# Nanobody edits against a PD(D/E)XK endonuclease domain-containing protein

The target was a PD(D/E)XK endonuclease domain-containing protein from Chloroflexota.

Target sequence: MGNTPNTDILCSNIEGTRFVHVQVKTFVPGGRTCSVGMKSEKNFGENFFWVLGGIPEPESKSDFVYYVIPSSVMAKEISKAHQAWLESPGKKGQEHNDSMIRIVTLPPHTSFTGWDVSEYQNRWDLIEQKLKE

Starting nanobody, numbered sequentially along the chain: QVQLVESGGGSVQAGGSLRLSCAASGYTFSDYNFAWFRQAPGKGDERVAVIYSSSGKTNYADSVKGRFTISQDNAKNTVYLQMNSLKPEDTALYYCASIPIDDIFLVVDNWGQGTQVTVSS

Structure prediction before any mutation:
């Protein structure tokens, strides 16, 4: 995956010798889900991170919320969640049709697969570490 | 108003059995899937079993397959977890969860407070 078009932000160290790619998605704090799209199932390597940013509505007093998630973790967990949804029957026992929708369940809500992204809140250190070594 | 209340936890020696109950008051069962999760010390949540109310189909974590059985009694609004051949690794807080059946995604919308299971060697 040399040159990838999926990068929103390219971060570098001061010397310009190390790089981290960041894909940004946003949500409104308090919502249940953040849409991340089908490409989230692909692992783009150790220097690629998803940043899910909770942007409060104007006039809200809610704080900004950020989750910094490595691409490998995102790919694994989103694939598991989509498979679990495909395997679940609808209300009348019918099979679900495949879809292009991929979501991250946001705290305090819990995904059906049990994935909790709270451990990634404000984990900017994960990006900083890659830029240092 | 919906509520999930677990019971039936306790201490048991390895190889023993326990049956957990989840009283699911206020629910219309056909609108929900139900699951048992557990949280062991120092570990995240693990979904150990799910029952899909619309079909009766079940699914289990690999760690409990063949030992645990999830079931439901719609007349009593109760979900059960029969746990056989218990191991010390099964020691955890067990809690039930309700998951609205949804055309787009599956998200837990309610949890019980949990019931502790402790398995001694």
């Amino acid at each position: 995956m040399g040159n990838t078009p999926n990068t929103d932000i390219l971060c570098s160290n001061i010397e310009g010798t190390r790089f981290v790619h960041v894909q940004v998605k946003t949500f409104v704090p308090g919502g249940r889900t953040c849409s991340v799209g089908m490409k989230s199932e692909k692992n783009f390597g150790e220097n690629f991170f998803w940043v899910l940013g909770g942007i409060p509505e104007p006039e809200s007093k809610s704080d900004f919320v950020y989750y910094v998630i490595p691409s490998s973790v995102m790919a694994k967990e989103i694939s598991k969640a989509h498979q679990a949804w495909l395997e679940s029957p609808g209300k009348k026992g019918q099979e679900h049709n495949d879809s292009m929708i991929r979501i991250v369940t946001l705290p305090p809500h819990t995904s059906f697969t049990g994935w909790d992204v709270s451990e990634y809140q404000n984990r900017w250190d994960l990006i900083e570490q890659k830029l240092k070594e | 108003q919906v509520q999930l209340v677990e019971s039936g936890g306790g201490s048991v020696q390895a190889g023993g059995s326990l049956r957990l109950s989840c009283a699911a008051s206020g629910y219309t069962f056909s609108d929900y899937n139900f699951a048992w999760f557990r949280q062991a010390p120092g570990k995240g949540d693990e979904r150990v079993a799910v029952i899909y109310s619309s079909s009766g189909k079940t699914n289990y974590a690999d760690s409990v397959k063949g030992r645990f059985t999830i079931s439901q009694d719609n007349a009593k609004n109760t979900v059960y977890l029969q746990m056989n051949s218990l191991k010390p690794e099964d020691t955890a807080l067990y809690y039930c969860a309700s998951i609205p059946i949804d055309d787009i995604f599956l998200v837990v919308d309610n949890w019980g407070q949990g019931t502790q299971v402790t398995v001694s060697s």

All structures and binding effects were computed rather than measured.

## 1. Tyr52Asn and Leu106Ile

In the starting binder, CDR2 Tyr52 lay against target Ser88, Pro89 and Phe112. CDR3 Leu106 touched target Trp85 and Phe112, forming a backbone hydrogen bond with the latter. Following Tyr52Asn and Leu106Ile, the complex showed impaired predicted binding. The candidate could not be placed reliably. Lost aromatic surface or branching near the backbone may have disturbed the fit.

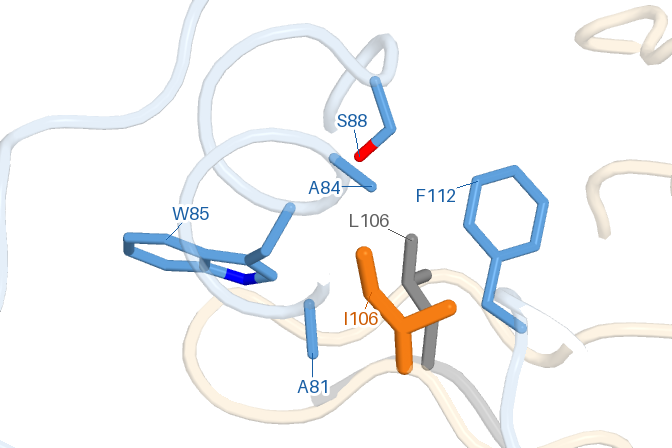
Leu106Ile near target Trp85 and Phe112, with the old side chain gray, the new one orange and target residues blue. Throughout, dashed lines are the polar contacts of just the one model drawn; the text goes by what most predictions agree on, which may be fewer bonds.

## 2. Ser54Leu and Asp103Met

CDR2 Ser54 hydrogen-bonded to the backbone of target Gly90 and touched Lys91, while CDR3 Asp103 grazed target Trp85. The takeaway for Ser54Leu with Asp103Met was that predicted binding deteriorated. No dependable pose emerged. Leucine cannot replace the hydroxyl's hydrogen bond, which may have contributed.

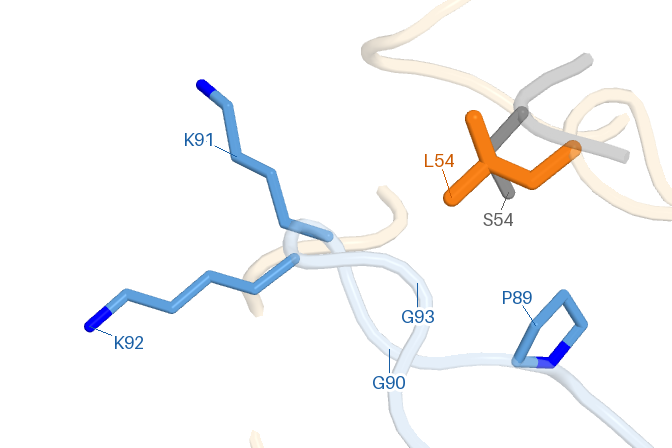
Ser54Leu beside target Pro89, Gly90 and Lys91.

## 3. Ser55Trp and Leu106His

CDR2 Ser55 rested on target Pro89, and binder Leu106 on target Trp85 and Phe112. With Ser55Trp and Leu106His, predicted binding deteriorated versus the parent sequence. The binding geometry was uncertain, but either rigid ring might have crowded its site.

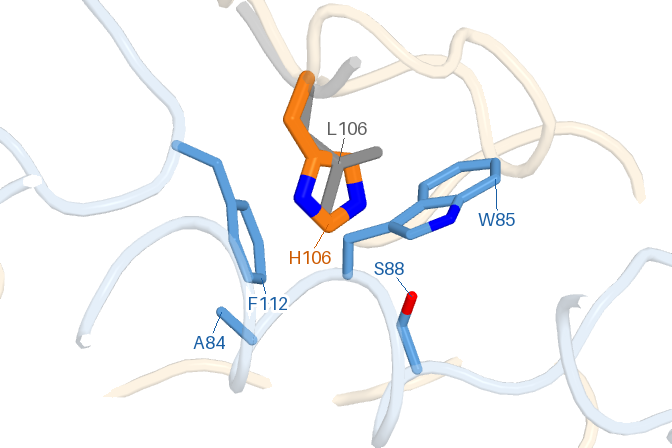
Leu106His near target Ala84, Trp85 and Phe112.

## 4. Tyr52Val and Val107Ala

Binder Tyr52 contacted target Ser88, Pro89 and Phe112, and CDR3 Val107 met Thr105 on a target strand. Following Tyr52Val and Val107Ala, the complex was predicted to bind less well. Its arrangement was unresolved. Both edits shrank side chains, plausibly leaving gaps.

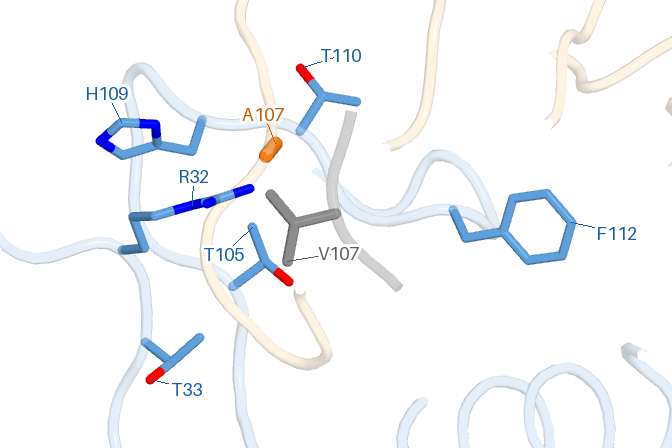
Val107Ala, overlaid on the earlier design's pose, near target Arg32 and Thr105.

## 5. Phe34Tyr and Leu106Arg

CDR1 Phe34 had no persistent target contact, whereas binder Leu106 lay against target Trp85 and Phe112. The result for Phe34Tyr with Leu106Arg was improved predicted binding, and this candidate became the parent sequence.

Arg106 retained the contact with target Trp85 and the backbone bond to Phe112. Target Phe112 lost binder Arg47 and Tyr52 as neighbours but gained Asn33, Ala35 and Phe37, with Tyr34 just reaching it. Arginine's flexible stem may have suited the tryptophan while letting Phe112 settle against the nanobody, although neither edit was tested alone.

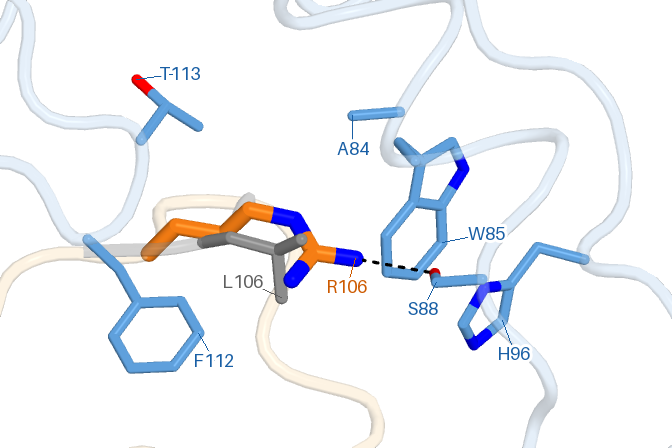
Leu106Arg near target Trp85, His96 and Phe112.

## 6. Ile101Leu and Asp109Ser

In CDR3, Ile101 touched target Gly90 and Lys91, and Asp109 formed a salt bridge with target Arg32. With Ile101Leu and Asp109Ser, predicted binding deteriorated sharply versus the parent sequence. No credible pose was obtained. Losing the charge pair was a plausible cause, as was leucine's different branching.

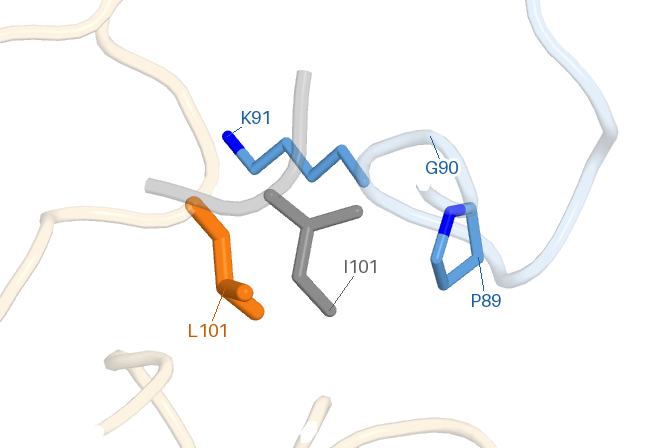
Ile101Leu beside target Pro89, Gly90 and Lys91.

## 7. Ile104Pro and Arg106Gly

CDR3 Ile104 contacted target Trp85 and Ile101, while binder Arg106 touched target Trp85 and bonded to the Phe112 backbone. Following Ile104Pro and Arg106Gly, the complex showed severely impaired predicted binding. The candidate had no well-defined placement. The edits probably reduced coverage of the tryptophan and altered the loop's shape.

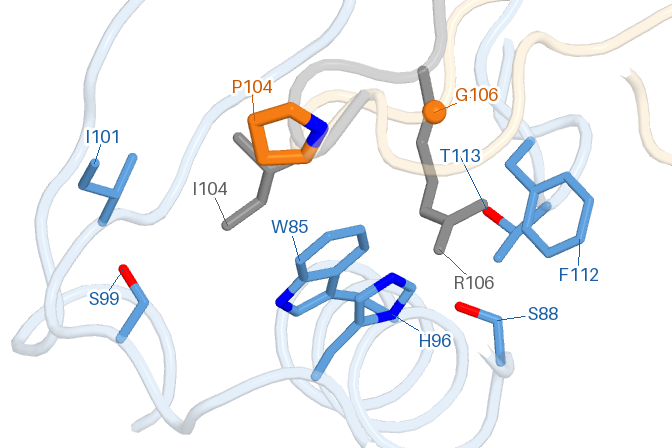
Ile104Pro and Arg106Gly near target Trp85, Ile101 and Phe112.

## 8. Asp31Lys and Arg106Leu

CDR1 Asp31 formed a salt bridge with target Lys91, and binder Arg106 engaged target Trp85 and Phe112. The takeaway for Asp31Lys with Arg106Leu was a large fall in predicted binding. The pose was unreliable. Lys31 may have repelled target Lys91, and restoring leucine may have undone part of the earlier gain.

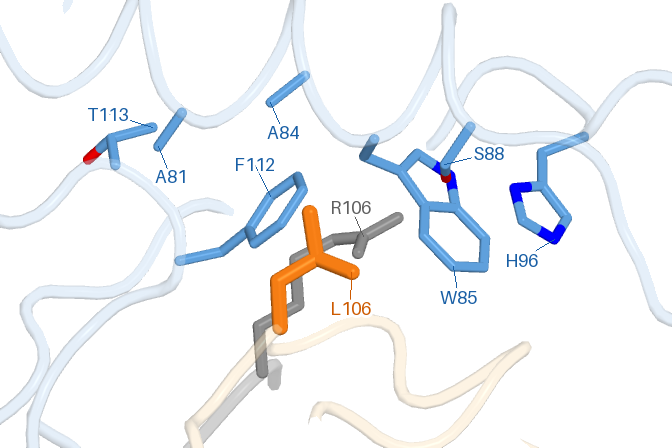
Arg106Leu near target Ala81, Trp85 and Phe112.

## 9. Asp31Glu, Val50Pro and Tyr52Ile

Binder Asp31 paired with target Lys91. In CDR2, Val50 touched target Phe112, and Tyr52 met target Ser88 and Pro89. With Asp31Glu, Val50Pro and Tyr52Ile, predicted binding fell far below that of the parent sequence. No trustworthy geometry resulted. Glutamate preserved the charge, so distortion of the CDR2 strand by proline seemed a likelier, though unproven, cause.

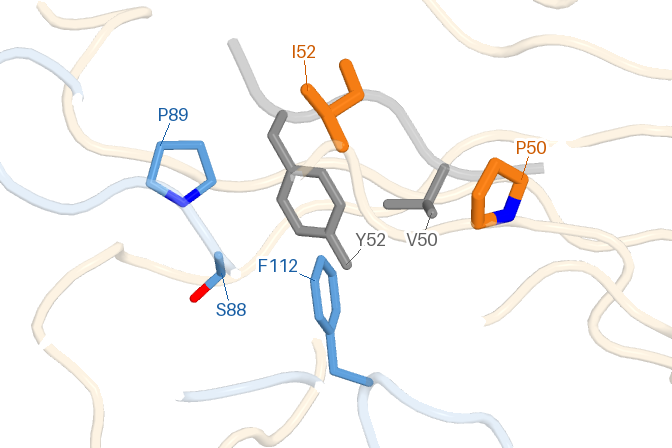
Val50Pro and Tyr52Ile near target Ser88, Pro89 and Phe112.

## 10. Asp31Gly and Tyr34Arg

Binder Asp31 engaged target Lys91, while binder Tyr34 only brushed target Phe112. Following Asp31Gly and Tyr34Arg, the complex showed greatly impaired predicted binding. Its arrangement remained uncertain. Glycine could not form the salt bridge, and arginine may have unsettled a position that usually faces the nanobody core.

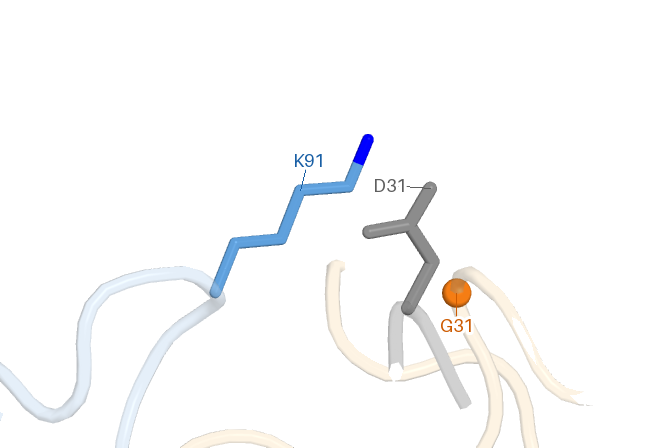
Asp31Gly beside target Lys91.

## 11. Ile99Val and Pro100Asp

In CDR3, Ile99 touched target Phe112, and Pro100 made no lasting target contact. The result for Ile99Val with Pro100Asp was a large improvement in predicted binding, making this candidate the parent sequence.

Val99 still met target Phe112, and Asp100 took over the salt bridge to target Lys91 from binder Asp31. Binder Asp102 also reached that lysine. Binder Ser54 moved its hydrogen bond from the backbone of target Gly90 to that of Pro89, which binder Tyr52 no longer touched. A better-placed negative charge probably helped, but its effect was not separated from that of Val99.

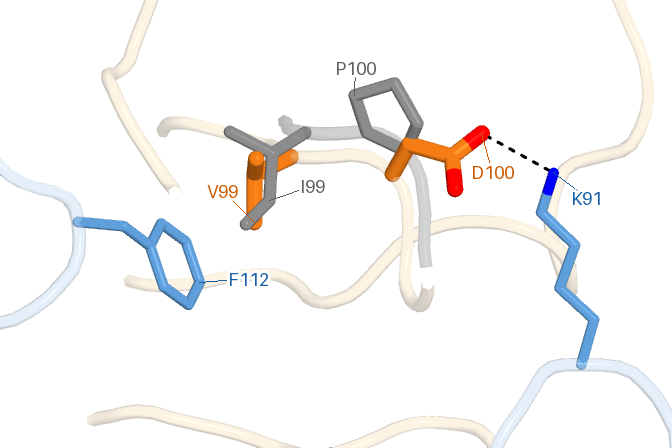
Ile99Val and Pro100Asp with target Lys91 and Phe112.

## 12. Ser98Arg and Ile104Pro

CDR3 Ser98 lay at the edge of target Phe112, and binder Ile104 covered target Trp85 and Ile101. With Ser98Arg and Ile104Pro, predicted binding deteriorated steeply versus the parent sequence. The candidate could not be positioned with confidence. Arginine may have crowded the base of CDR3, while proline may have constrained its backbone.

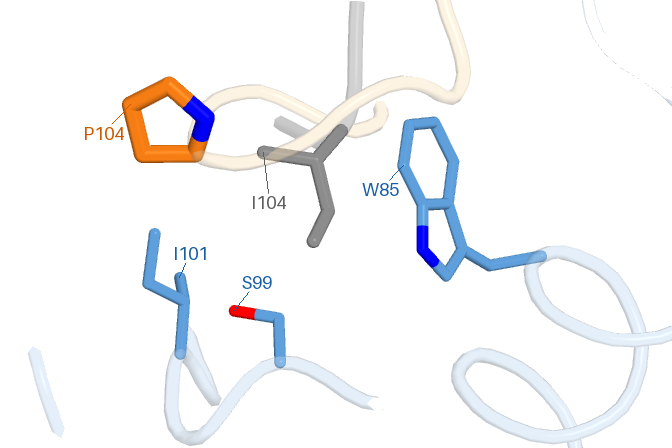
Ile104Pro, overlaid on the earlier design's pose, near target Trp85, Ser99 and Ile101.

## 13. Ser54Asn, Ile101Val and Phe105Arg

Binder Ser54 hydrogen-bonded to the backbone of target Pro89, and binder Ile101 touched target Gly90 and Lys91. CDR3 Phe105 lay on target Ile101 and Ile103. Following Ser54Asn, Ile101Val and Phe105Arg, the complex showed improved predicted binding, and all three edits entered the parent sequence.

Asn54 touched target Pro89 and bonded to the Gly90 backbone. Val101 kept its predecessor's contacts and added a hydrogen bond from its backbone to target His96. Arg105 retained only target Ile103. A closer polar fit around the target's Lys91 loop may explain the gain, which could not be assigned to one edit.

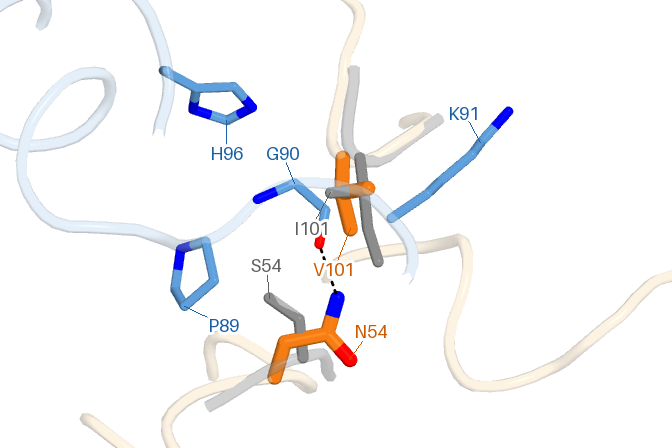
Ser54Asn and Ile101Val near target Pro89, Gly90, Lys91 and His96.

## 14. Asn33Asp, Tyr52Phe and Val99Ala

Binder Asn33 and Val99 both touched target Phe112, while Tyr52 now rested on Ala84 in a target helix. The takeaway for Asn33Asp, Tyr52Phe and Val99Ala was that predicted binding deteriorated.

Asp33 and Ala99 still reached target Phe112, but Phe52 only skimmed target Ser88. Binder Phe37 lost target Phe112, and Arg106 exchanged target Ala81 for Phe112. Binder Arg105 gained target Thr33, and Trp111 gained target Thr110. A charge and a smaller side chain beside the Phe112 ring may have made its surroundings less favorable.

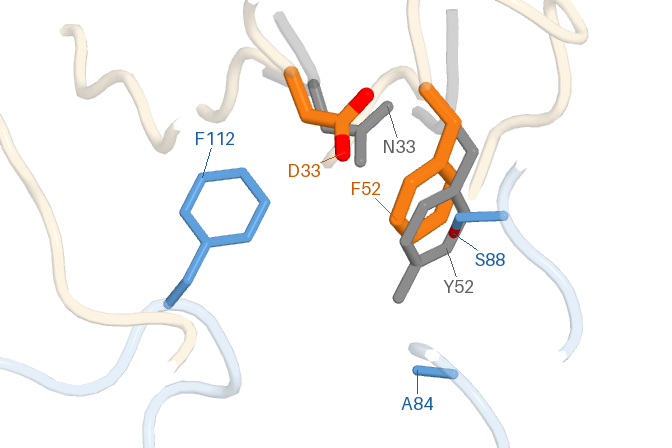
Asn33Asp and Tyr52Phe near target Ala84, Ser88 and Phe112.

## 15. Val99Ala and Arg105Gly

Binder Val99 contacted target Phe112, and binder Arg105 lay against target Ile103. With Val99Ala and Arg105Gly, predicted binding deteriorated greatly versus the parent sequence.

Ala99 still touched target Phe112, but binder Phe37 again lost it. Gly105 gave up target Ile103 and formed a hydrogen bond from its backbone to target Thr105. Binder Asp103 gained a salt bridge with target Arg32, and Trp111 reached target Thr110. These additions apparently did not offset the lost packing and a more flexible loop.

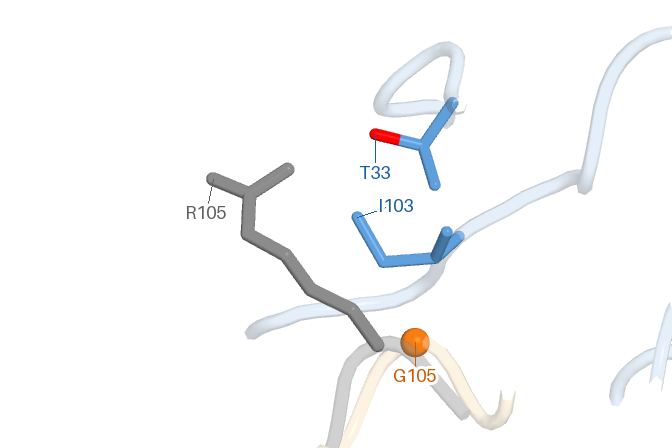
Arg105Gly near target Thr33 and Ile103.

## 16. Tyr52Phe and Ile104Pro

Binder Tyr52 touched target Ala84, and binder Ile104 contacted target Trp85 and Ile101. Following Tyr52Phe and Ile104Pro, the complex showed much weaker predicted binding.

Phe52 made only marginal contact with target Ser88, whereas Pro104 kept both of isoleucine's partners. The contacts therefore did not explain the size of the loss. Every candidate containing Pro104 fared far worse, suggesting backbone strain, though that edit never appeared alone.

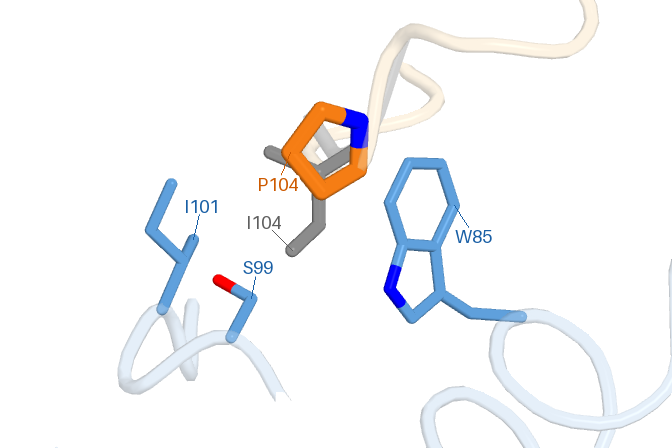
Ile104Pro near target Trp85, Ser99 and Ile101.

## Final design and target preferences

Candidate 13 was the best overall, with a confidently modelled interface and far better predicted binding than the start. It carried Phe34Tyr, Ser54Asn, Ile99Val, Pro100Asp, Ile101Val, Phe105Arg and Leu106Arg.

Final sequence: QVQLVESGGGSVQAGGSLRLSCAASGYTFSDYNYAWFRQAPGKGDERVAVIYSNSGKTNYADSVKGRFTISQDNAKNTVYLQMNSLKPEDTALYYCASVDVDDIRRVVDNWGQGTQVTVSS

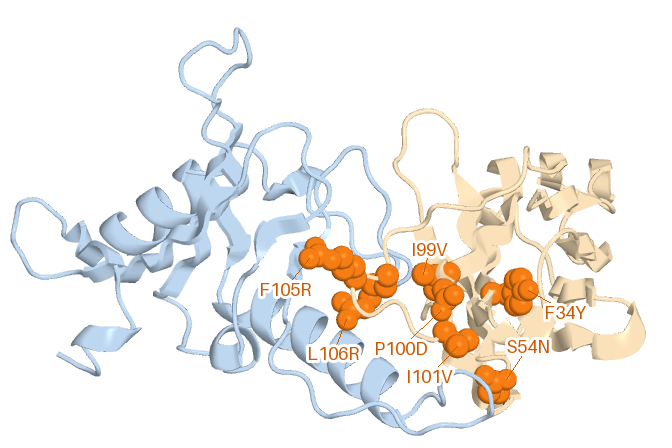
The final complex, with the target pale blue, the binder pale orange and side chains that differ from the start as orange spheres.

The predictions favored surrounding target Phe112 with uncharged, mostly nonpolar side chains: binder Asn33, Ala35, Phe37, Val50, Val99 and Val108. Backbone pairing of binder Arg106 and Val108 with target Phe112 and Thr110 secured the same loop. Aliphatic surface suited target Trp85, Ile101, Ile103 and Thr105, and came from binder Ile104, the Arg105 stem and Val107.

Elsewhere, the predictions favored acidic residues at binder positions 100 and 109, facing target Lys91 and Arg32. They also favored a small hydrogen-bond donor at binder position 54 and a compact valine at 101 beside target Gly90.

They disfavored candidates that replaced binder Tyr52 or Asp31, placed proline at 50 or 104, or cut positions 99 and 105–107 down to alanine or glycine. Because edits always came in combination, these preferences remain inferences about individual positions.